Interviewer: The target is phosphoenolpyruvate carboxylase from Phenylobacterium sp.

Target sequence: MSIVRDGLALRPLAEPLRLAAIELADLARLGDQLQRAIGRLTETRGVPDVEFLVEAQAADLLSQRLEGMAAFLRALADAAPEEVMTDVYAAVMELTLAEQARRLTGPHTPAPADSDAGGELQLFEA

Starting minibinder: SPRILEEEVVIGRGGEDAEPVPDPNLVLVEVEMLFEDDDGDEIYLSAELYLPRDATPEEIEDAIRYLAKEVTIAYFEIREEKRRARQ

The predicted pose of the binder on its target:
Amino acid sequence: MSIVRDGLALRPLAEPLRLAAIELADLARLGDQLQRAIGRLTETRGVPDVEFLVEAQAADLLSQRLEGMAAFLRALADAAPEEVMTDVYAAVMELTLAEQARRLTGPHTPAPADSDAGGELQLFEA
Amino acid sequence: SPRILEEEVVIGRGGEDAEPVPDPNLVLVEVEMLFEDDDGDEIYLSAELYLPRDATPEEIEDAIRYLAKEVTIAYFEIREEKRRARQ
């Protein structure tokens, strides 16, 4: 039997919103790490450079905005009606990085592995 | 811009002329996807696995999601290899 779909599995809207919030929070943490690295360089030099201070302020603002967006998306996910479903794979195609795509396509459980036949993933290119 | 042109799910007892299935109590689940990359090239990818015949609808949906994810990631990896080859 063959089933043709315009979208694969639909997901509750809350799921991609929460995954995007996690992604933004991770980016905010990277911004914080950058800000701390800039601070260590400033300490090593002993005299703050105006350019470094401006860049540190920009990094802090970026981190705050990223965390704010993460909180906003979490609140949207909490408010999302359970019956609203979405095709996350269409949205994922807008990404360019494979690792980001892997995170945003959502968690999944591999096919049951303890069957005697086992699941087998085979990839074919036409 | 890159997009998915077609998605297909096939559920069955295995291919008619394919290699023998390991156990006649298995059900084949296959996901096929057609991608169009930034160059306009069409890329067909598919993946398959077997489930026990008594798999629940939820287990079948989980398998479809797993396969779709792995096929999509494979597309991104091909795209990245093309980009690196161009430098």
């Amino acid at each position: 039997m063959s089933i043709v779909r315009d979208g694969l599995a639909l997901r509750p809207l809350a799921e991609p919103l929460r995954l995007a919030a996690i992604e933004l929070a991770d980016l905010a943490r990277l911004g914080d790490q950058l800000q701390r690295a800039i601070g260590r360089l400033t300490e090593t030099r002993g005299v703050p450079d105006v350019e470094f201070l401006v860049e540190a302020q920009a990094a802090d603002l970026l981190s705050q905005r990223l965390e704010g967006m993460a909180a906003f998306l979490r609140a949207l996910a909490d408010a999302a009606p359970e019956e609203v479903m979405t095709d996350v794979y269409a949205a994922v195609m807008e990404l360019t990085l494979a690792e980001q795509a892997r995170r945003l396509t959502g968690p999944h459980t591999p096919a049951p592995a303890d069957s005697d036949a086992g699941g087998e993933l085979q990839l074919f290119e036409a | 811009s890159p997009r998915i042109l077609e998605e297909e799910v096939v559920i069955g007892r295995g291919g008619e002329d394919a290699e023998p299935v390991p156990d006649p109590n298995l059900v084949l689940v296959e996901v096929e996807m057609l991608f169009e990359d930034d160059d306009g090239d069409e890329i067909y990818l598919s993946a398959e696995l077997y489930l026990p015949r008594d798999a629940t609808p939820e287990e079948i949906e989980d398998a479809i999601r797993y396969l779709a994810k792995e096929v999509t990631i494979a597309y991104f990896e091909i795209r990245e290899e093309k980009r690196r080859a161009r430098q």

Designer: All structures and binding outcomes here come from computation, not experiment.

Interviewer: The first mutant is Ala68→Ile, in the binder's helix, where alanine rests against the target's Leu8 and Tyr89. Is it a predicted improvement or a regression?

Designer: An improvement, so it carries forward. Ile68 meets the target's Ala9 and Tyr89, and its larger hydrophobic side chain probably fills that space better.

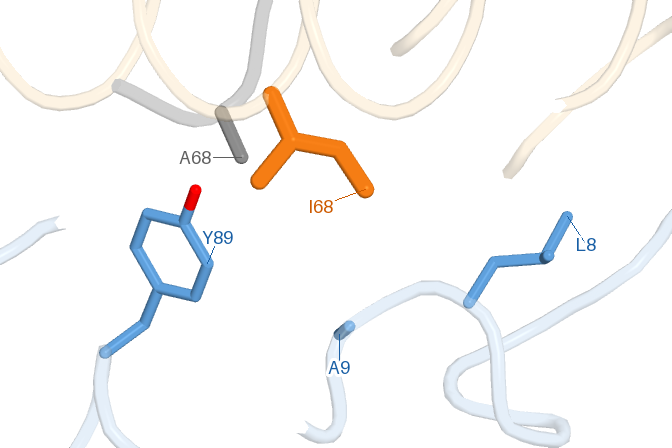
Ala68→Ile beside target Leu8, Ala9 and Tyr89, with the old side chain gray, the new one orange and target residues blue. Here and below, any dashes link polar atoms that lie close in one sampled model; the text goes by what most predictions agree on, which may be fewer bonds.

Interviewer: Leu49→Ala trims a third-strand residue lying against the target's Gly119. Does predicted binding improve?

Designer: No, it is neither better nor worse, so leucine stays. Alanine contacts the target's Pro112 instead, and leucine's bulk seems dispensable.

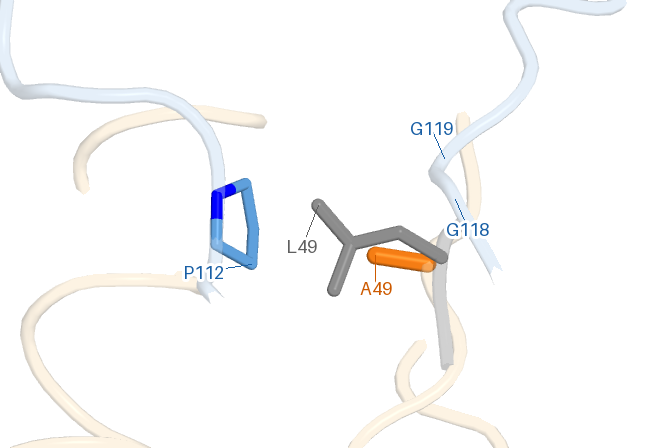
Leu49→Ala with target Pro112, Gly118 and Gly119.

Interviewer: In Glu42→Leu + Tyr75→Phe, the third-strand glutamate has no stable target contact, while the helix tyrosine touches the target's Met93. Keep or toss?

Designer: Keep both; predicted binding improves. Leu42 grazes the target's Ala126, and Phe75 retains the Met93 contact. A ring without a hydroxyl may suit methionine better, but neither edit is tested alone.

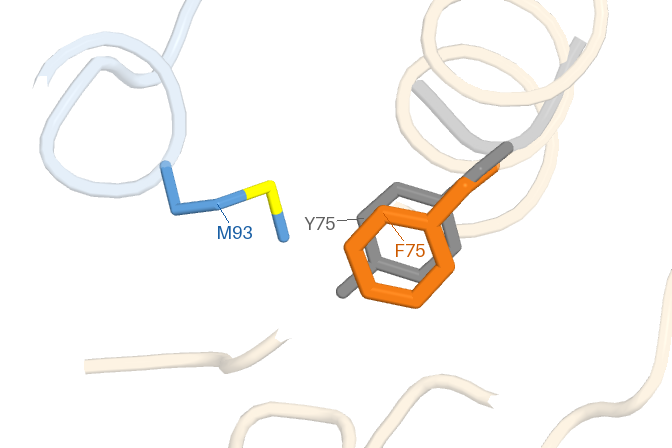
Tyr75→Phe beside target Met93.

Interviewer: What is your verdict on Pro2→Tyr + Gly12→Ile + Leu49→His? The loop proline touches the target's Met93, the first-strand glycine has no regular partner, and the leucine skims target Gly119 and Glu120.

Designer: Strongly unfavourable; predicted binding drops sharply, and we discard it. No reliable bound arrangement emerges, so contacts cannot explain the loss.

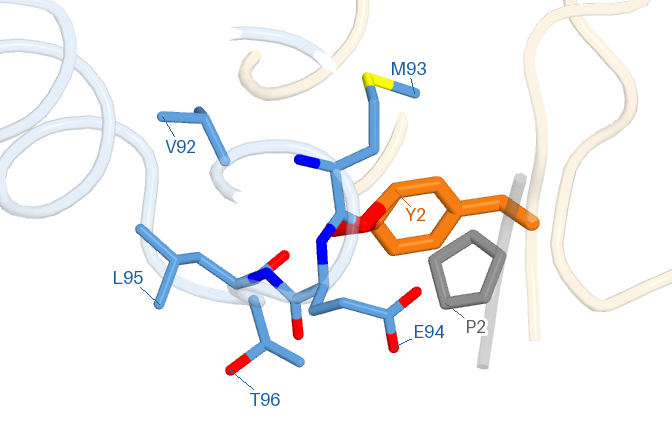
Pro2→Tyr near target Val92, Met93 and Glu94.

Interviewer: Say we put Glu70→Arg + Ile73→Glu + Phe76→Asn into the helix. The glutamate forms a salt bridge with target Arg102, the isoleucine contacts target Ala101 and Arg102, and the phenylalanine nestles among target Val92, Met93, Leu95, Thr96, Ala98 and Ala101. Gain, loss or no real change?

Designer: A large predicted loss, so none is kept. The binder cannot be placed with confidence. Reversing a paired charge and making two hydrophobic contacts polar could each contribute.

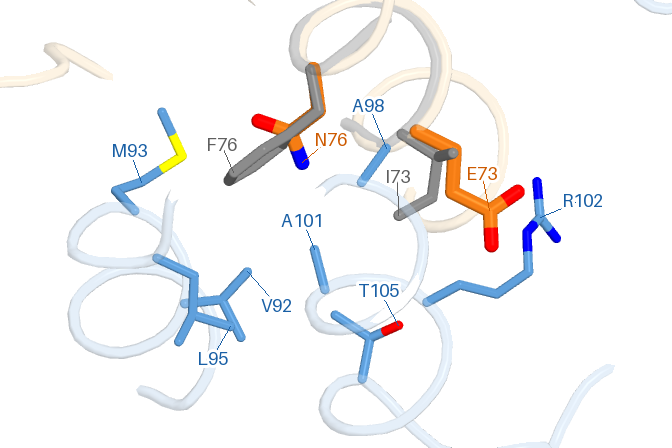
Phe76→Asn and Ile73→Glu, overlaid on the earlier design's pose, near target Met93, Ala101 and Arg102.

Interviewer: Take Ile43→Tyr + Tyr66→Lys + Glu77→Trp. The third-strand isoleucine brushes target Glu125; in the helix, the tyrosine lies against target Thr109 and Pro110, and the glutamate grazes target Ala98. Improvement or regression over the best design so far?

Designer: A large predicted regression, also set aside. Losing the tyrosine's packing against proline might matter, but without a dependable bound model the cause stays open.

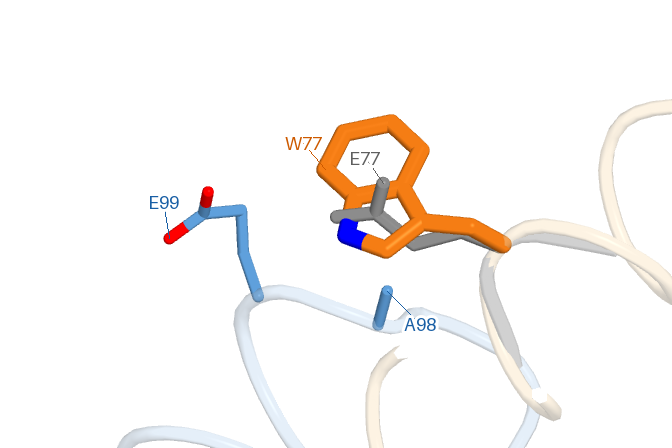
Glu77→Trp, overlaid on the earlier design's pose, near target Ala98 and Glu99.

Interviewer: Ile11→Val shortens a first-strand residue that currently has no lasting target contact. Is that an improvement?

Designer: No, predicted binding is level, and isoleucine remains. Valine finds no lasting contact either, which probably explains the tie.

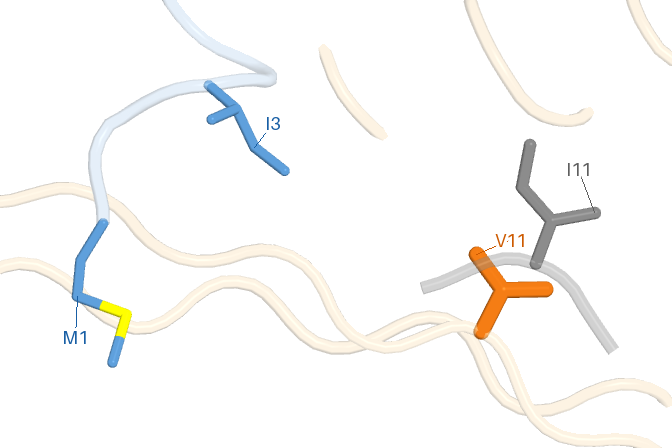
Ile11→Val with target Met1 and Ile3.

Interviewer: Leu45→Met changes a third-strand residue resting on the target's Leu123. Keep or toss?

Designer: Either; expected binding is essentially unaffected, so we stay with leucine. Methionine touches the same residue, suggesting that both hydrophobic side chains serve.

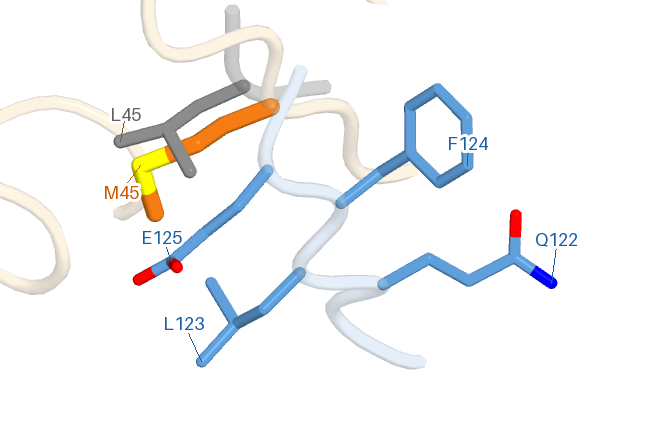
Leu45→Met near target Leu123 and Phe124.

Interviewer: What verdict does Gly12→His + Tyr44→Glu + Ile64→Ala get? The glycine lacks a target partner, the third-strand tyrosine skims target Phe124 through Ala126, and the helix isoleucine contacts target Leu8.

Designer: Favourable; predicted binding goes up, and all three carry forward. Glu44 sits against target Ala126 and makes a backbone hydrogen bond with it. His12 lightly touches target Met1 and Ser2, while Ala64 only grazes Leu8. Better strand pairing may help, though the credit cannot be divided.

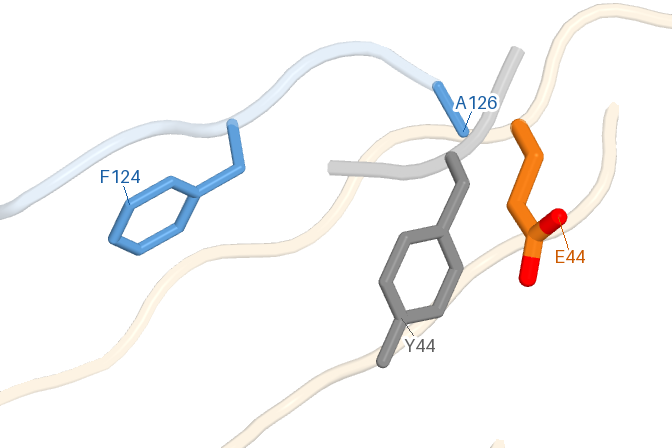
Tyr44→Glu beside target Phe124 and Ala126.

Interviewer: Suppose we introduce Ile78→Tyr, where the helix just reaches the target's Glu125. Gain, loss or no real change?

Designer: No real change is predicted, and isoleucine stays. Tyrosine holds no steady contact, so this position appears peripheral.

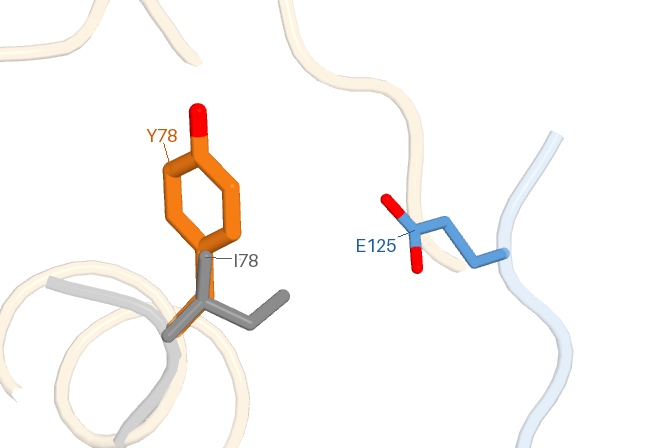
Ile78→Tyr with target Glu125.

Interviewer: Glu61→Asp shortens a helix residue touching the target's Leu8. Improvement or regression?

Designer: A predicted improvement, which we keep. Asp61 retains that contact and forms a salt bridge with target Arg5, as glutamate does in the starting design. The binder's Val9 and Ile11 also gain backbone hydrogen bonds to target Arg5 and Ile3, respectively. The shorter acid may hold the arginine in a position that favours strand pairing.

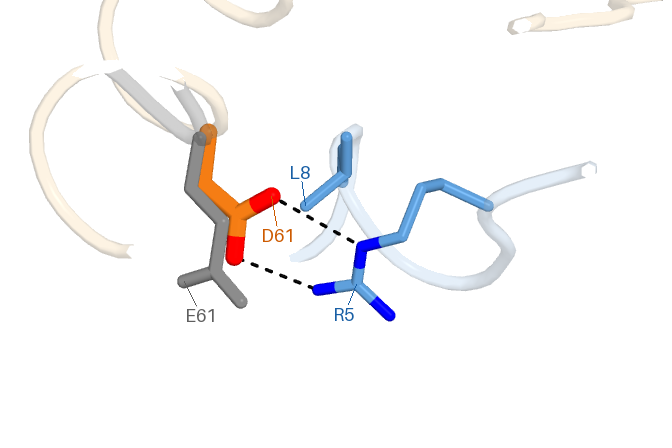
Glu61→Asp beside target Arg5 and Leu8.

Interviewer: Is Glu48→Asn + Tyr50→Arg + Phe76→Val an improvement? On the third strand, the glutamate pairs backbones with target Gln122 and touches target Phe124, while the tyrosine skims target Ala117 through Gly119. The phenylalanine fills the patch around target Met93.

Designer: No, a predicted regression, so we drop it. Asn48 loses the pairing, although Arg50 gains a backbone bond to target Gly118. Val76 reaches only target Ala98 and Ala101. Both the lost pairing and the underfilled patch are plausible causes.

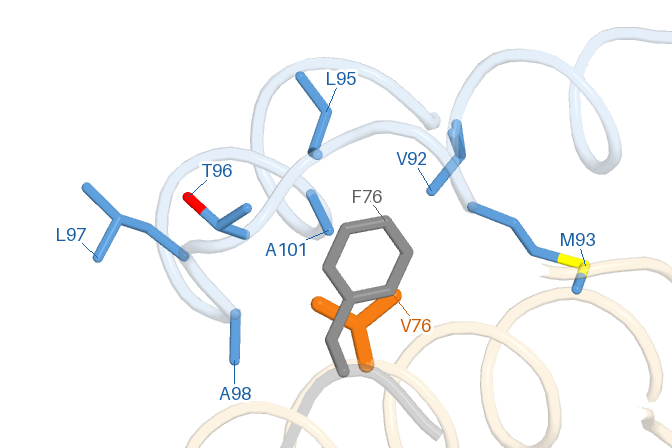
Phe76→Val near target Met93, Leu95, Ala98 and Ala101.

Interviewer: Leu51→His alters a third-strand residue in light contact with target Pro112 and Ala117. Keep or toss?

Designer: Either; modelled binding is about the same, and leucine remains. Histidine settles against Pro112, apparently adding little.

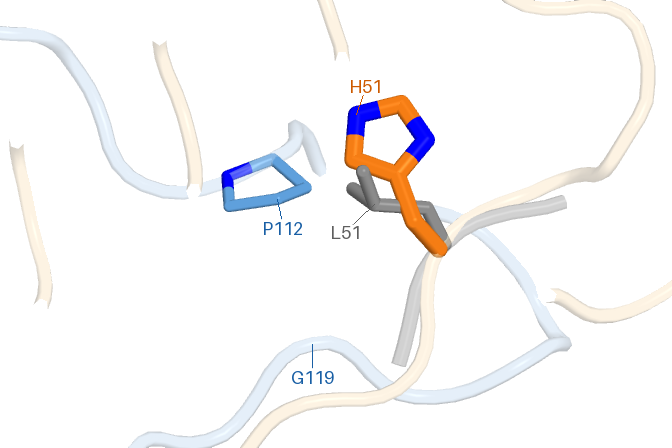
Leu51→His with target Pro112 and Gly119.

Interviewer: Your verdict on Lys69→Gly? This helix lysine hydrogen-bonds to the backbone of target Arg102 and Gly106 and lies along Arg102 and Thr105, despite the arginine's like charge. Its own backbone bonds to target Tyr89.

Designer: Unfavourable; predicted binding goes down, so lysine stays. Glycine merely brushes Tyr89. The lost bonds and packing probably outweigh any relief from repulsion, and glycine may also loosen the helix.

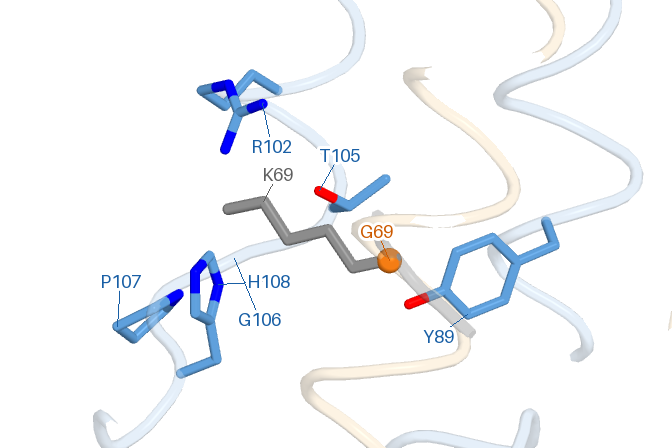
Lys69→Gly near target Tyr89, Arg102, Thr105 and Gly106.

Interviewer: Say we combine Leu49→Ala + Lys69→Ala + Phe76→Lys, replacing the leucine beside target Gly119, that same bonding lysine, and the ring in the target's Met93 patch. Gain, loss or no real change?

Designer: A large predicted loss, and we discard it. Ala49 has no stable contact, and Ala69 touches target Tyr89 and His108 without the hydrogen bonds. Lys76 bonds to the backbone of target Met93 and Leu95 but packs only against Ala98. Since Leu49→Ala alone is neutral in an earlier design, the other two edits are the likelier causes.

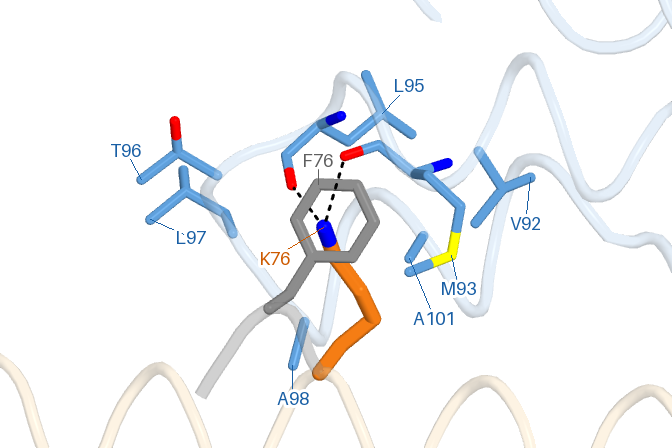
Phe76→Lys near target Met93, Leu95 and Ala98.

Interviewer: Ser46→Leu changes a third-strand residue whose backbone pairs with the target's Phe124. Improvement or regression?

Designer: Neither; it is predicted to perform on par, so serine stays. Leucine preserves the pairing and adds packing against Phe124, which suggests that the backbone matters more here than the side chain.

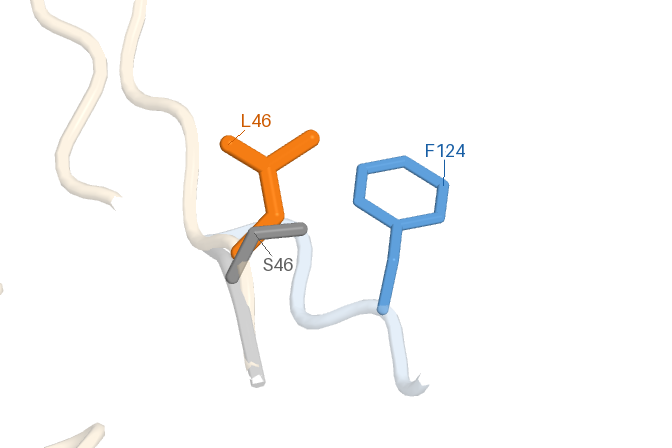
Ser46→Leu beside target Phe124.

Interviewer: Which design comes out best overall?

Designer: The one carrying Gly12→His + Glu42→Leu + Tyr44→Glu + Glu61→Asp + Ile64→Ala + Ala68→Ile + Tyr75→Phe. It is predicted to bind far better than the start, with a confidently modelled interface.

Its sequence: SPRILEEEVVIHRGGEDAEPVPDPNLVLVEVEMLFEDDDGDLIELSAELYLPRDATPEEIDDAARYLIKEVTIAFFEIREEKRRARQ

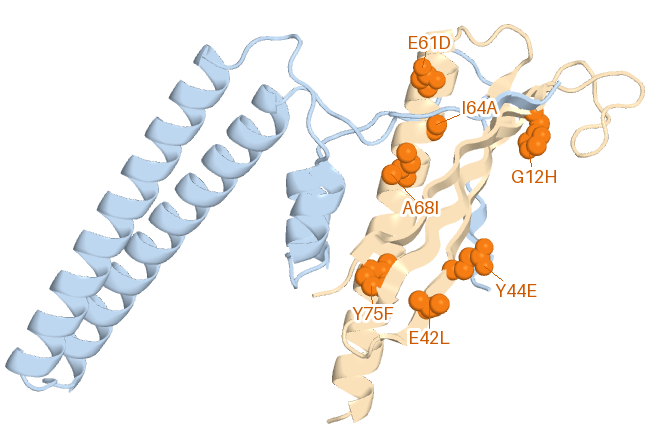
The final complex, with the target pale blue, the binder pale orange and side chains that differ from the start as orange spheres.

Interviewer: What does this target want from a binder?

Designer: The predictions favour a helix with substantial hydrophobic side chains: Ile68 against target Leu8 and Tyr89, Ile73 against target Ala101 and Arg102, and Phe75 and Phe76 around target Met93. They also favour a short acid at 61 for target Arg5, and a lysine at 69 that reaches the target's backbone. Single edits support the choices at 61, 68 and 69; the others rest on contacts and combined edits.

Alongside the helix, the binder's first and third strands pair backbones with the two ends of the target chain. Single swaps at binder positions 11, 45, 46, 49, 51 and 78 make little predicted difference.

The predictions argue against stripping the side chain from Lys69 or making Phe76 small or polar, although every mutant at 76 carries other edits too. With the same caution, they favour preserving Glu70's salt bridge to target Arg102 and Glu48's backbone pairing with target Gln122.